Designing a nanobody against a ribonuclease P protein

The target is the ribonuclease P protein component from Chloroflexota: MLRPRANAAPRAASDQLEKLARKEDFERVRREGARWRGKYCVLNAARAPAQADEPHGLQTRVGYITTRAIGSAVKRNRARRLLQEAMRHLSDSIAPGWDIVLIAQPSIIAESARMQQVQDDLLWLLNKAHLIRTAPIAK

The starting nanobody, numbered sequentially along its chain, is: QVQLVESGGGLVRTGGSLRLSCAASGSSLSPYLTKWYRQAPGLQREWIATILSPDRTDYASSVEGRFTGSRENEETVYLYLNNLEPEDTAVYYCEVFVVGQRRSYWGQGTQVTVSS

The two are predicted to dock like this:
Amino acid sequence: MLRPRANAAPRAASDQLEKLARKEDFERVRREGARWRGKYCVLNAARAPAQADEPHGLQTRVGYITTRAIGSAVKRNRARRLLQEAMRHLSDSIAPGWDIVLIAQPSIIAESARMQQVQDDLLWLLNKAHLIRTAPIAK
Amino acid sequence: QVQLVESGGGLVRTGGSLRLSCAASGSSLSPYLTKWYRQAPGLQREWIATILSPDRTDYASSVEGRFTGSRENEETVYLYLNNLEPEDTAVYYCEVFVVGQRRSYWGQGTQVTVSS
Repeated sequence: MLRPRANAAPRAASDQLEKLARKEDFERVRREGARWRGKYCVLNAARAPAQADEPHGLQTRVGYITTRAIGSAVKRNRARRLLQEAMRHLSDSIAPGWDIVLIAQPSIIAESARMQQVQDDLLWLLNKAHLIRTAPIAK
Repeated sequence: QVQLVESGGGLVRTGGSLRLSCAASGSSLSPYLTKWYRQAPGLQREWIATILSPDRTDYASSVEGRFTGSRENEETVYLYLNNLEPEDTAVYYCEVFVVGQRRSYWGQGTQVTVSS
């Protein structure tokens, strides 16, 4: 027996990142989004589509692209895992309500990037894109 | 708990230089962003610089070319203020955003006064 939640305080609703998986959403972000190029990836971001019946539940979604320019399937899988793990470490700091596509650059493999280096690159890109959640200035 | 200490302000002549320091101490600080702001009397606080790493710095156009930020180590970031002008007179603040804690820490401010 479950009673409906009229308005539970959302979890810090943007603490978790959902997967962006639909081809149409990737194409929309490519078409409409703004892009920032980093050392190991390109960050492409667009505002998430409006959800009129979900005023507090806008989640940021993240999709990952690895192309054949990265290399073999093993190398592409490693690149994707590095980006996913770096984003997981940053997830609490990312603003809600966005669709983000990360495009791995060949350098992530060619330079044997370590997870901390990928994390720093993503943190910088998120900062440039104004996607870092800011704490209130309370003094 | 993170503690943040700013220092390095003072009185200098036009054309002079200062080095501001933002030292953050506490457990599990990495990664974090350091941002510098300044506030002149009667004006709103102005962002002037963001420092993450040696090759990842950004500056407001009003200070680009004259101010340089660098990370000394995991706890300390410097802001070098060069070729100072009277218009640079302000209280300078650092903000440290600690990613793992999802919160910012602010220093108390350090006064920079540039005389003609």

All structures and rankings here are computed, and no experiment backs any statement about binding.

What happens when the binder takes R56S+F97L, one substitution in CDR2 and one in CDR3?

Result: The candidate ranks worse than the start. Binder R56 forms a salt bridge with target D121 and lies against target W124, whereas the short serine keeps only the tryptophan contact. Binder F97 rests on target S93 and I132; leucine holds I132 but trades S93 for T134. The lost bridge is a plausible cost, though either substitution could be responsible.

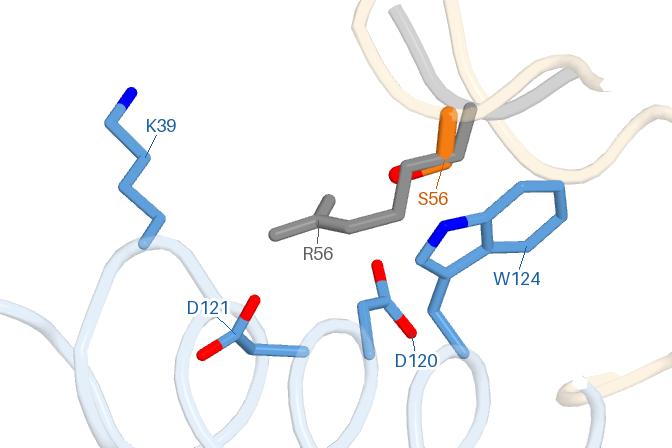
R56S near target K39, D120, D121 and W124, with the old side chain gray, the new one orange and target residues blue. Dashes in these pictures mark polar contacts in a single prediction; the text follows the consensus of the predictions, so the two can differ.

How does the starting binder respond to T50N+R102E, in CDR2 and CDR3?

Result: This pair also ranks worse. Binder residue 50 meets target W124 either way. Binder R102 lies along target D92, S93 and R133 and hydrogen-bonds to the D92 backbone, but glutamate only grazes D92 and R133. The pose shifts, and binder V99 loses its backbone hydrogen bond to target S93 and its contact with L123. Reversing the charge removes a possible repulsion from R133, yet may create another with D92.

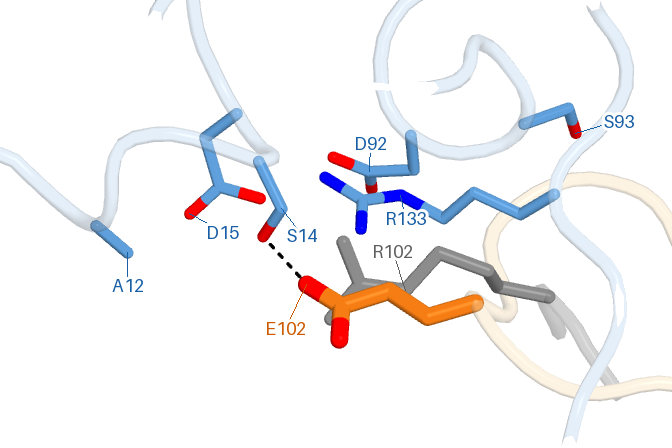
R102E beside target D92, S93 and R133.

What does a single added hydroxyl do, in F97Y?

Result: The ranking is about the same, so the start remains the running best. Tyrosine keeps the ring against target S93 and I132 and adds a hydrogen bond to S93. Elsewhere, binder L33 gains contact with target W124 while binder R56 loses its packing against D121. An extra hydrogen bond need not pay, perhaps because both partners could otherwise bond to water.

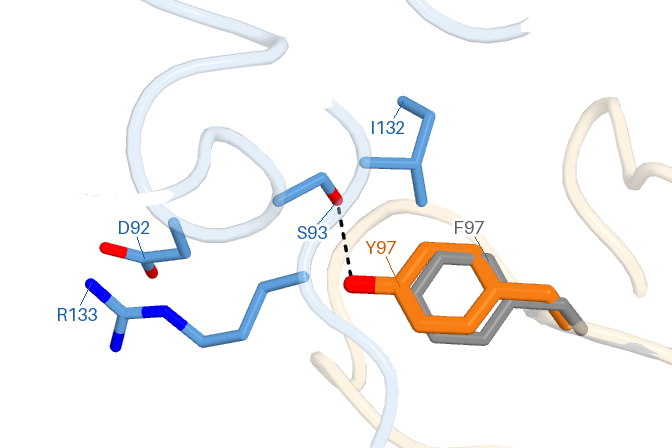
F97Y with target D92, S93, I132 and R133.

What about P31L, in CDR1?

Result: This candidate ranks better and becomes the running best. Proline touches only target L123, while leucine extends along the same helix to Q119 and D120. The gain comes even though binder V99 and R102 lose their hydrogen bonds to target S93 and the D92 backbone, respectively. This substitution stands alone, so it earns the credit, probably because the longer nonpolar side chain covers more of the helix.

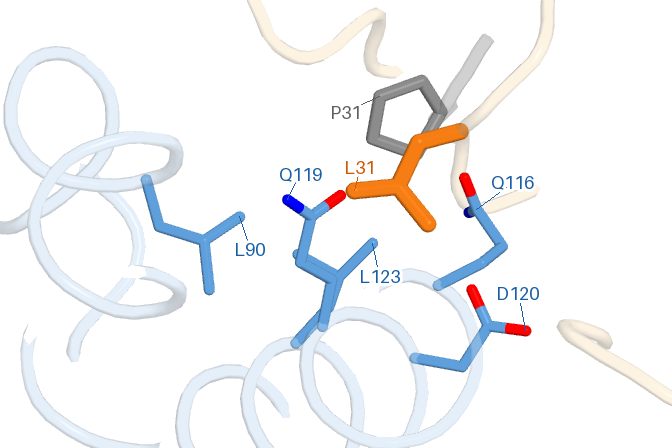
P31L among target L90, Q116, Q119, D120 and L123.

With L31 in place, how does R56Y+R102K fare?

Result: It ranks better, and both substitutions carry forward. Binder Y56 lies against target D120, D121 and W124, as arginine does in the preceding model, but a hydrogen bond to D121 replaces the salt bridge. A tyrosine ring suits a tryptophan neighbor while its hydroxyl serves the aspartate. At binder position 102, lysine touches target D92 and R133, giving up a bridge that arginine makes to target D15 in that model. Binder D55 also gains a salt bridge with target K39, and binder L52 contacts L123. The credit cannot be divided between the substitutions.

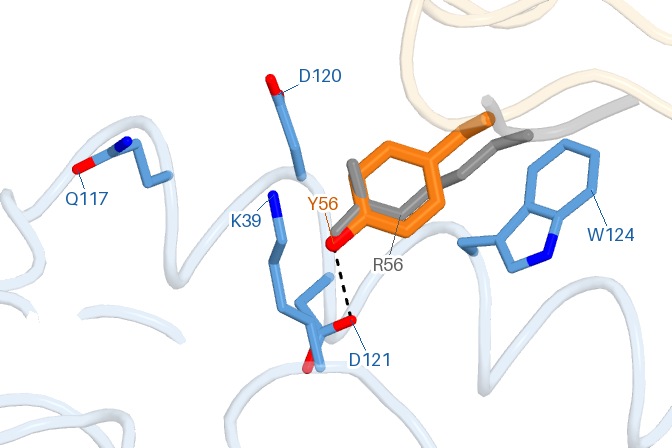
R56Y next to target K39, D120, D121 and W124.

What follows from G100S+K102A, both in CDR3?

Result: The pair ranks better and gives a new running best. Binder G100 only brushes target D92 and S93, and serine makes no lasting contact. Alanine at 102 stays against target D92 and leaves R133. Removing a positive charge from beside that arginine may help, or serine may restrain the loop; new contacts do not explain the gain.

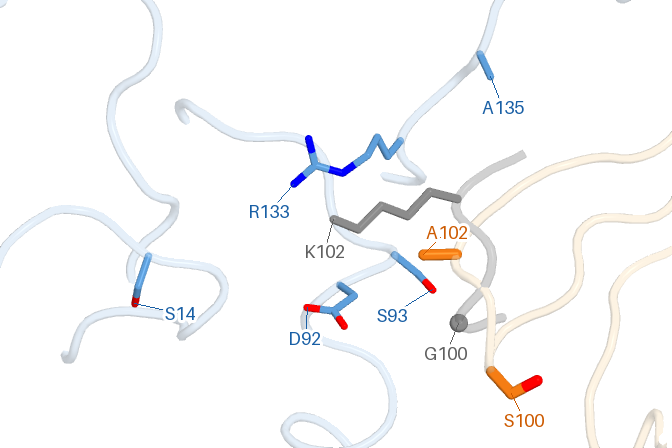
G100S+K102A with target D92, S93 and R133.

Back in CDR2, what is the effect of Y56R+D58T?

Result: The design ranks worse. Binder R56 restores the salt bridge with target D121 and keeps the same neighbors as tyrosine. Threonine at 58 still touches target W124 but, being neutral, cannot replace the aspartate's bridge to target K128. Binder K35 also loses a hydrogen bond to target N127. These polar losses may matter, but so may the departure of the ring.

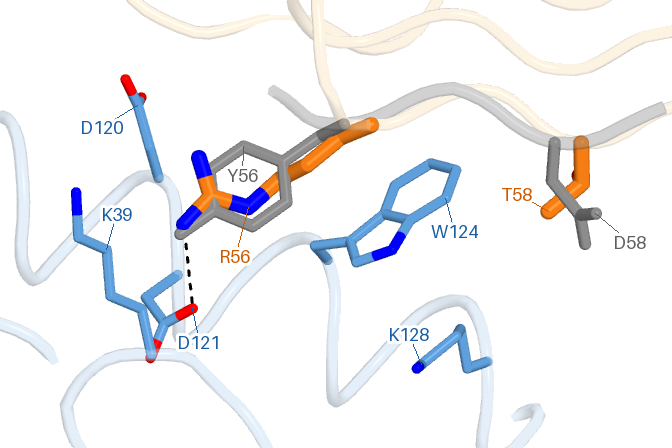
Y56R+D58T facing target D120, D121, W124 and K128.

Where does T50V+V99H leave the binder?

Result: It ranks far worse. Valine is close to threonine in shape and still meets target W124, though without a hydroxyl. Binder V99 sits against target L90 and L123; histidine keeps L90 and makes a backbone hydrogen bond to S93, but leaves L123. Binder L52 also loses L123, while binder L33 picks it up. A larger, polar ring may fit these leucines poorly, although the change at 50 could contribute.

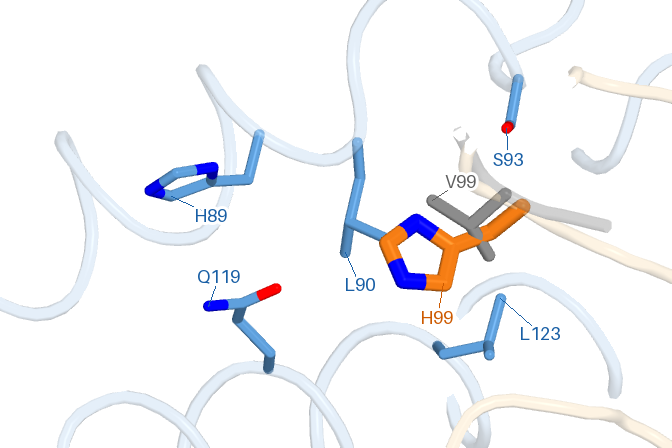
V99H near target H89, L90, S93 and L123.

Suppose both original arginines return, as Y56R+A102R?

Result: Again the candidate ranks far worse. Binder R56 bridges to target D121 but loses tyrosine's contact with D120. Binder R102 gains a salt bridge to target D92, a hydrogen bond to its backbone and contact with S93, while bringing positive charge close to R133. That repulsion, or the cost of immobilizing long charged side chains, may outweigh the bridges. More polar bonds do not guarantee a better predicted interface.

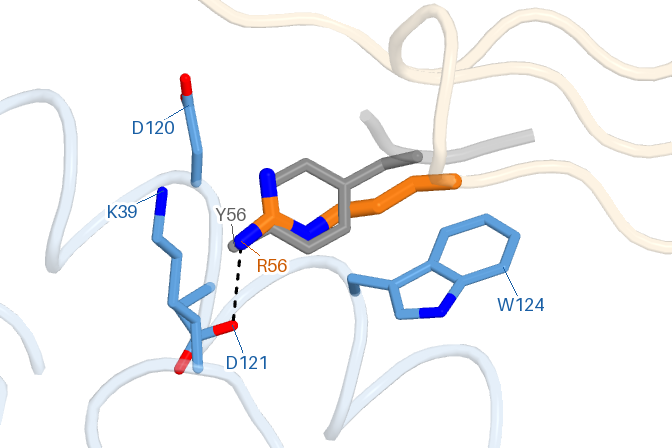
Y56R alongside target K39, D120, D121 and W124.

What comes of T50L+D58S, at two binder positions touching target W124?

Result: The outcome is a far worse ranking. Leucine, despite its size, makes only glancing contact with target W124 and N127. Serine has no steady partner, so both the K128 bridge and the W124 contact of binder D58 disappear. Binder L33 also moves from W124 to L123. The binder's hold around the tryptophan seems to loosen from several sides.

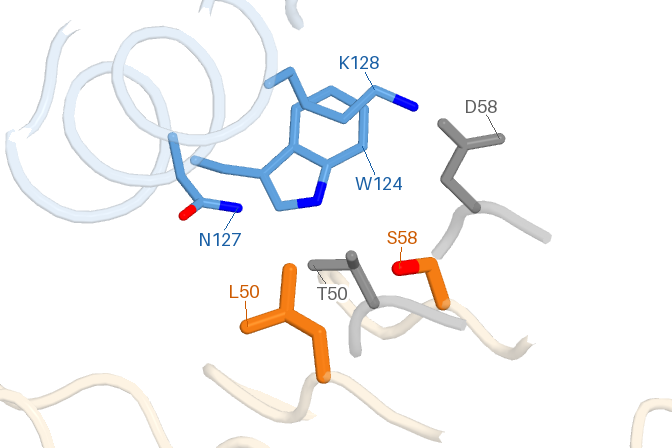
T50L+D58S around target W124, N127 and K128.

And D58V+A102S, in CDR2 and CDR3?

Result: This one ranks far worse, and the prediction cannot place the binder reliably, so there are no new contacts to read. Valine cannot form the bridge from binder position 58 to target K128, and serine adds a hydroxyl where binder A102 meets target D92. Suspicion falls on losing D58, as in earlier candidates, but that change is never tested alone.

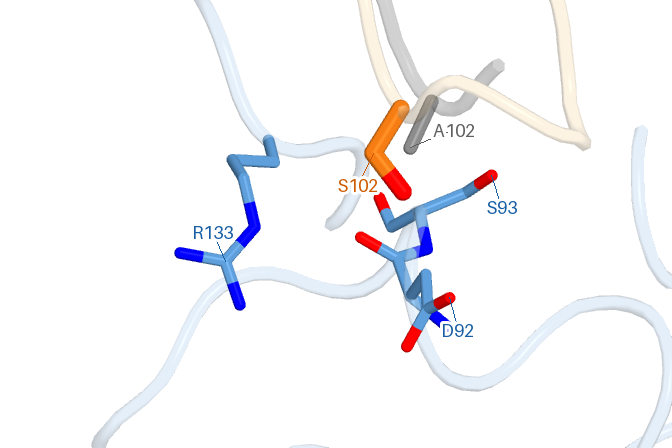
A102S, laid onto the earlier design's pose, with target D92, S93 and R133.

How do CDR1 and CDR2 take L33T+Y56W?

Result: The pair ranks far worse, also without a trustworthy pose. In the running best, binder L33 lies against target W124 and N127, and threonine would offer less nonpolar surface there. Tryptophan at 56 is bulkier than tyrosine and lacks the hydroxyl suited to target D121. Either could disturb the fit, but contacts cannot settle it.

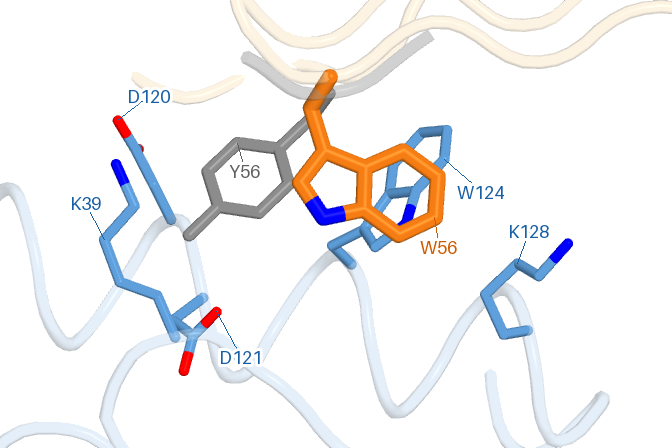
Y56W, laid onto the earlier design's pose, near target D120, D121 and W124.

What changes with L31M+D55N?

Result: The candidate ranks about level with the running best, which stays. Binder L31 touches only target L123 in the current model, and methionine adds L90, Q119 and D120. Asparagine at 55 gives up the salt bridge and scarcely reaches target K39. The effects may cancel, or both may be small.

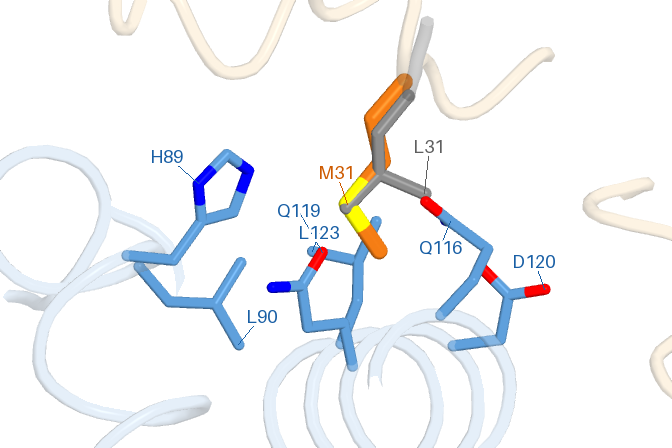
L31M amid target L90, Q119, D120 and L123.

What if binder position 55 takes a longer acid, D55E?

Result: The ranking hardly moves, and D55 is kept. Glutamate makes the same salt bridge with target K39. That lysine is flexible and sits in a loop, so it can presumably accommodate either length.

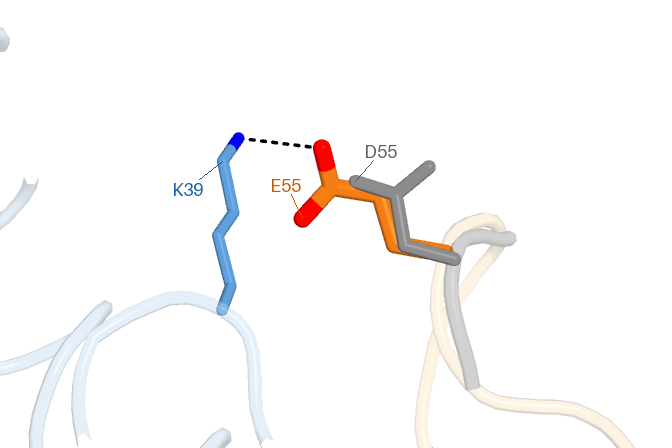
D55E with target K39.

How does Q101L, in CDR3, compare?

Result: It ranks about the same and is not carried forward. Neither glutamine nor leucine stays in contact with the target, so the added nonpolar surface apparently has nothing to cover.

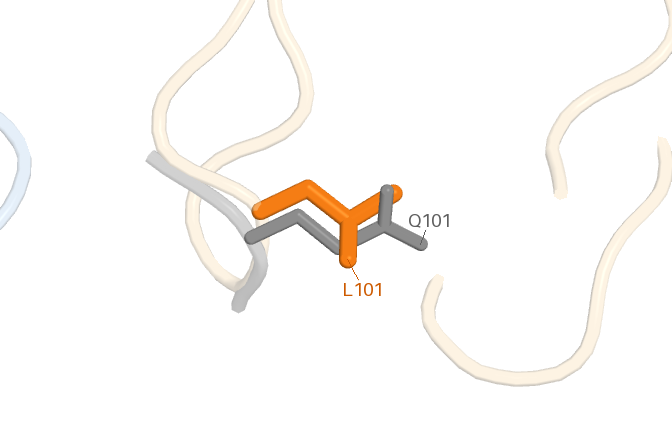
Q101L, with no target residue close enough to be drawn.

What does T57Y do in CDR2?

Result: The ranking is essentially unchanged, and threonine stays. Both side chains merely skim target W124. Being next in sequence to binder Y56 and D58 evidently does not give a ring useful access to the target.

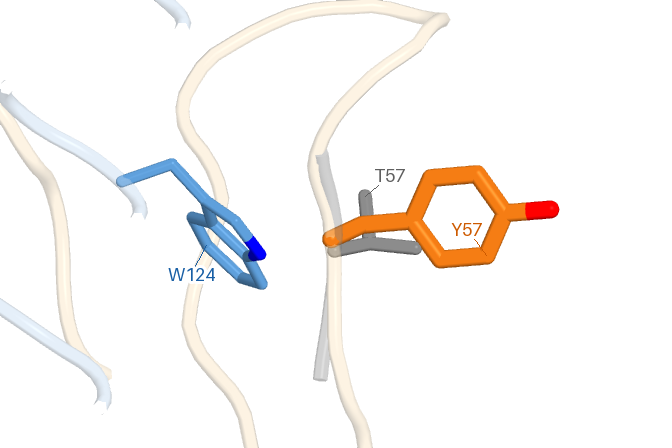
T57Y near target W124.

The best design overall carries P31L+R56Y+G100S+R102A and ranks far better than the start, with a confidently predicted interface. Its sequence is: QVQLVESGGGLVRTGGSLRLSCAASGSSLSLYLTKWYRQAPGLQREWIATILSPDYTDYASSVEGRFTGSRENEETVYLYLNNLEPEDTAVYYCEVFVVSQARSYWGQGTQVTVSS

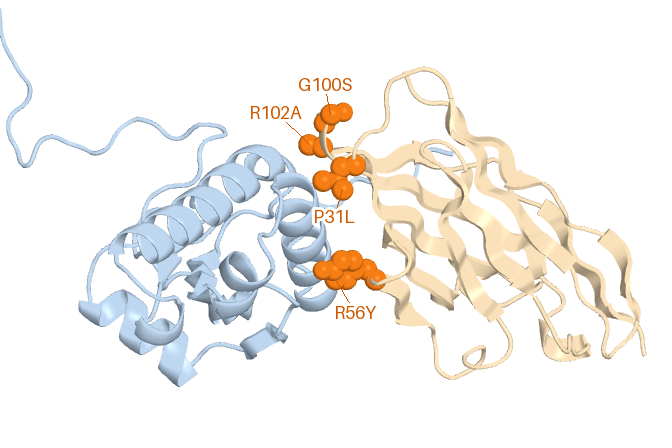
The final complex, with the target pale blue, the binder pale orange and side chains that differ from the start as orange spheres.

What, then, does this target want? The predictions favor close coverage of its helix around L123 and W124. That means leucine, or possibly methionine, at binder position 31, with binder L33, T50 and L52 gathered around the tryptophan. Along the same helix, they favor binder Y56 for packing and a hydrogen bond to target D121, K35 toward target N127, and D58 opposite target K128. Either acid at binder position 55 pairs with target K39.

On the CDR3 side, they favor binder V99 against target L90 and L123, phenylalanine or tyrosine at 97 against target S93 and I132, and a small alanine at 102 beside target D92, carried with S100. Framework W106 rests on target I137, while binder positions 57 and 101 appear to offer little.

The predictions argue against replacing binder T50 or D58, shrinking L33, putting histidine at 99 or tryptophan at 56, and restoring arginines at 56 and 102. Each of these warnings rests on paired substitutions, so the blame at any single position remains an inference.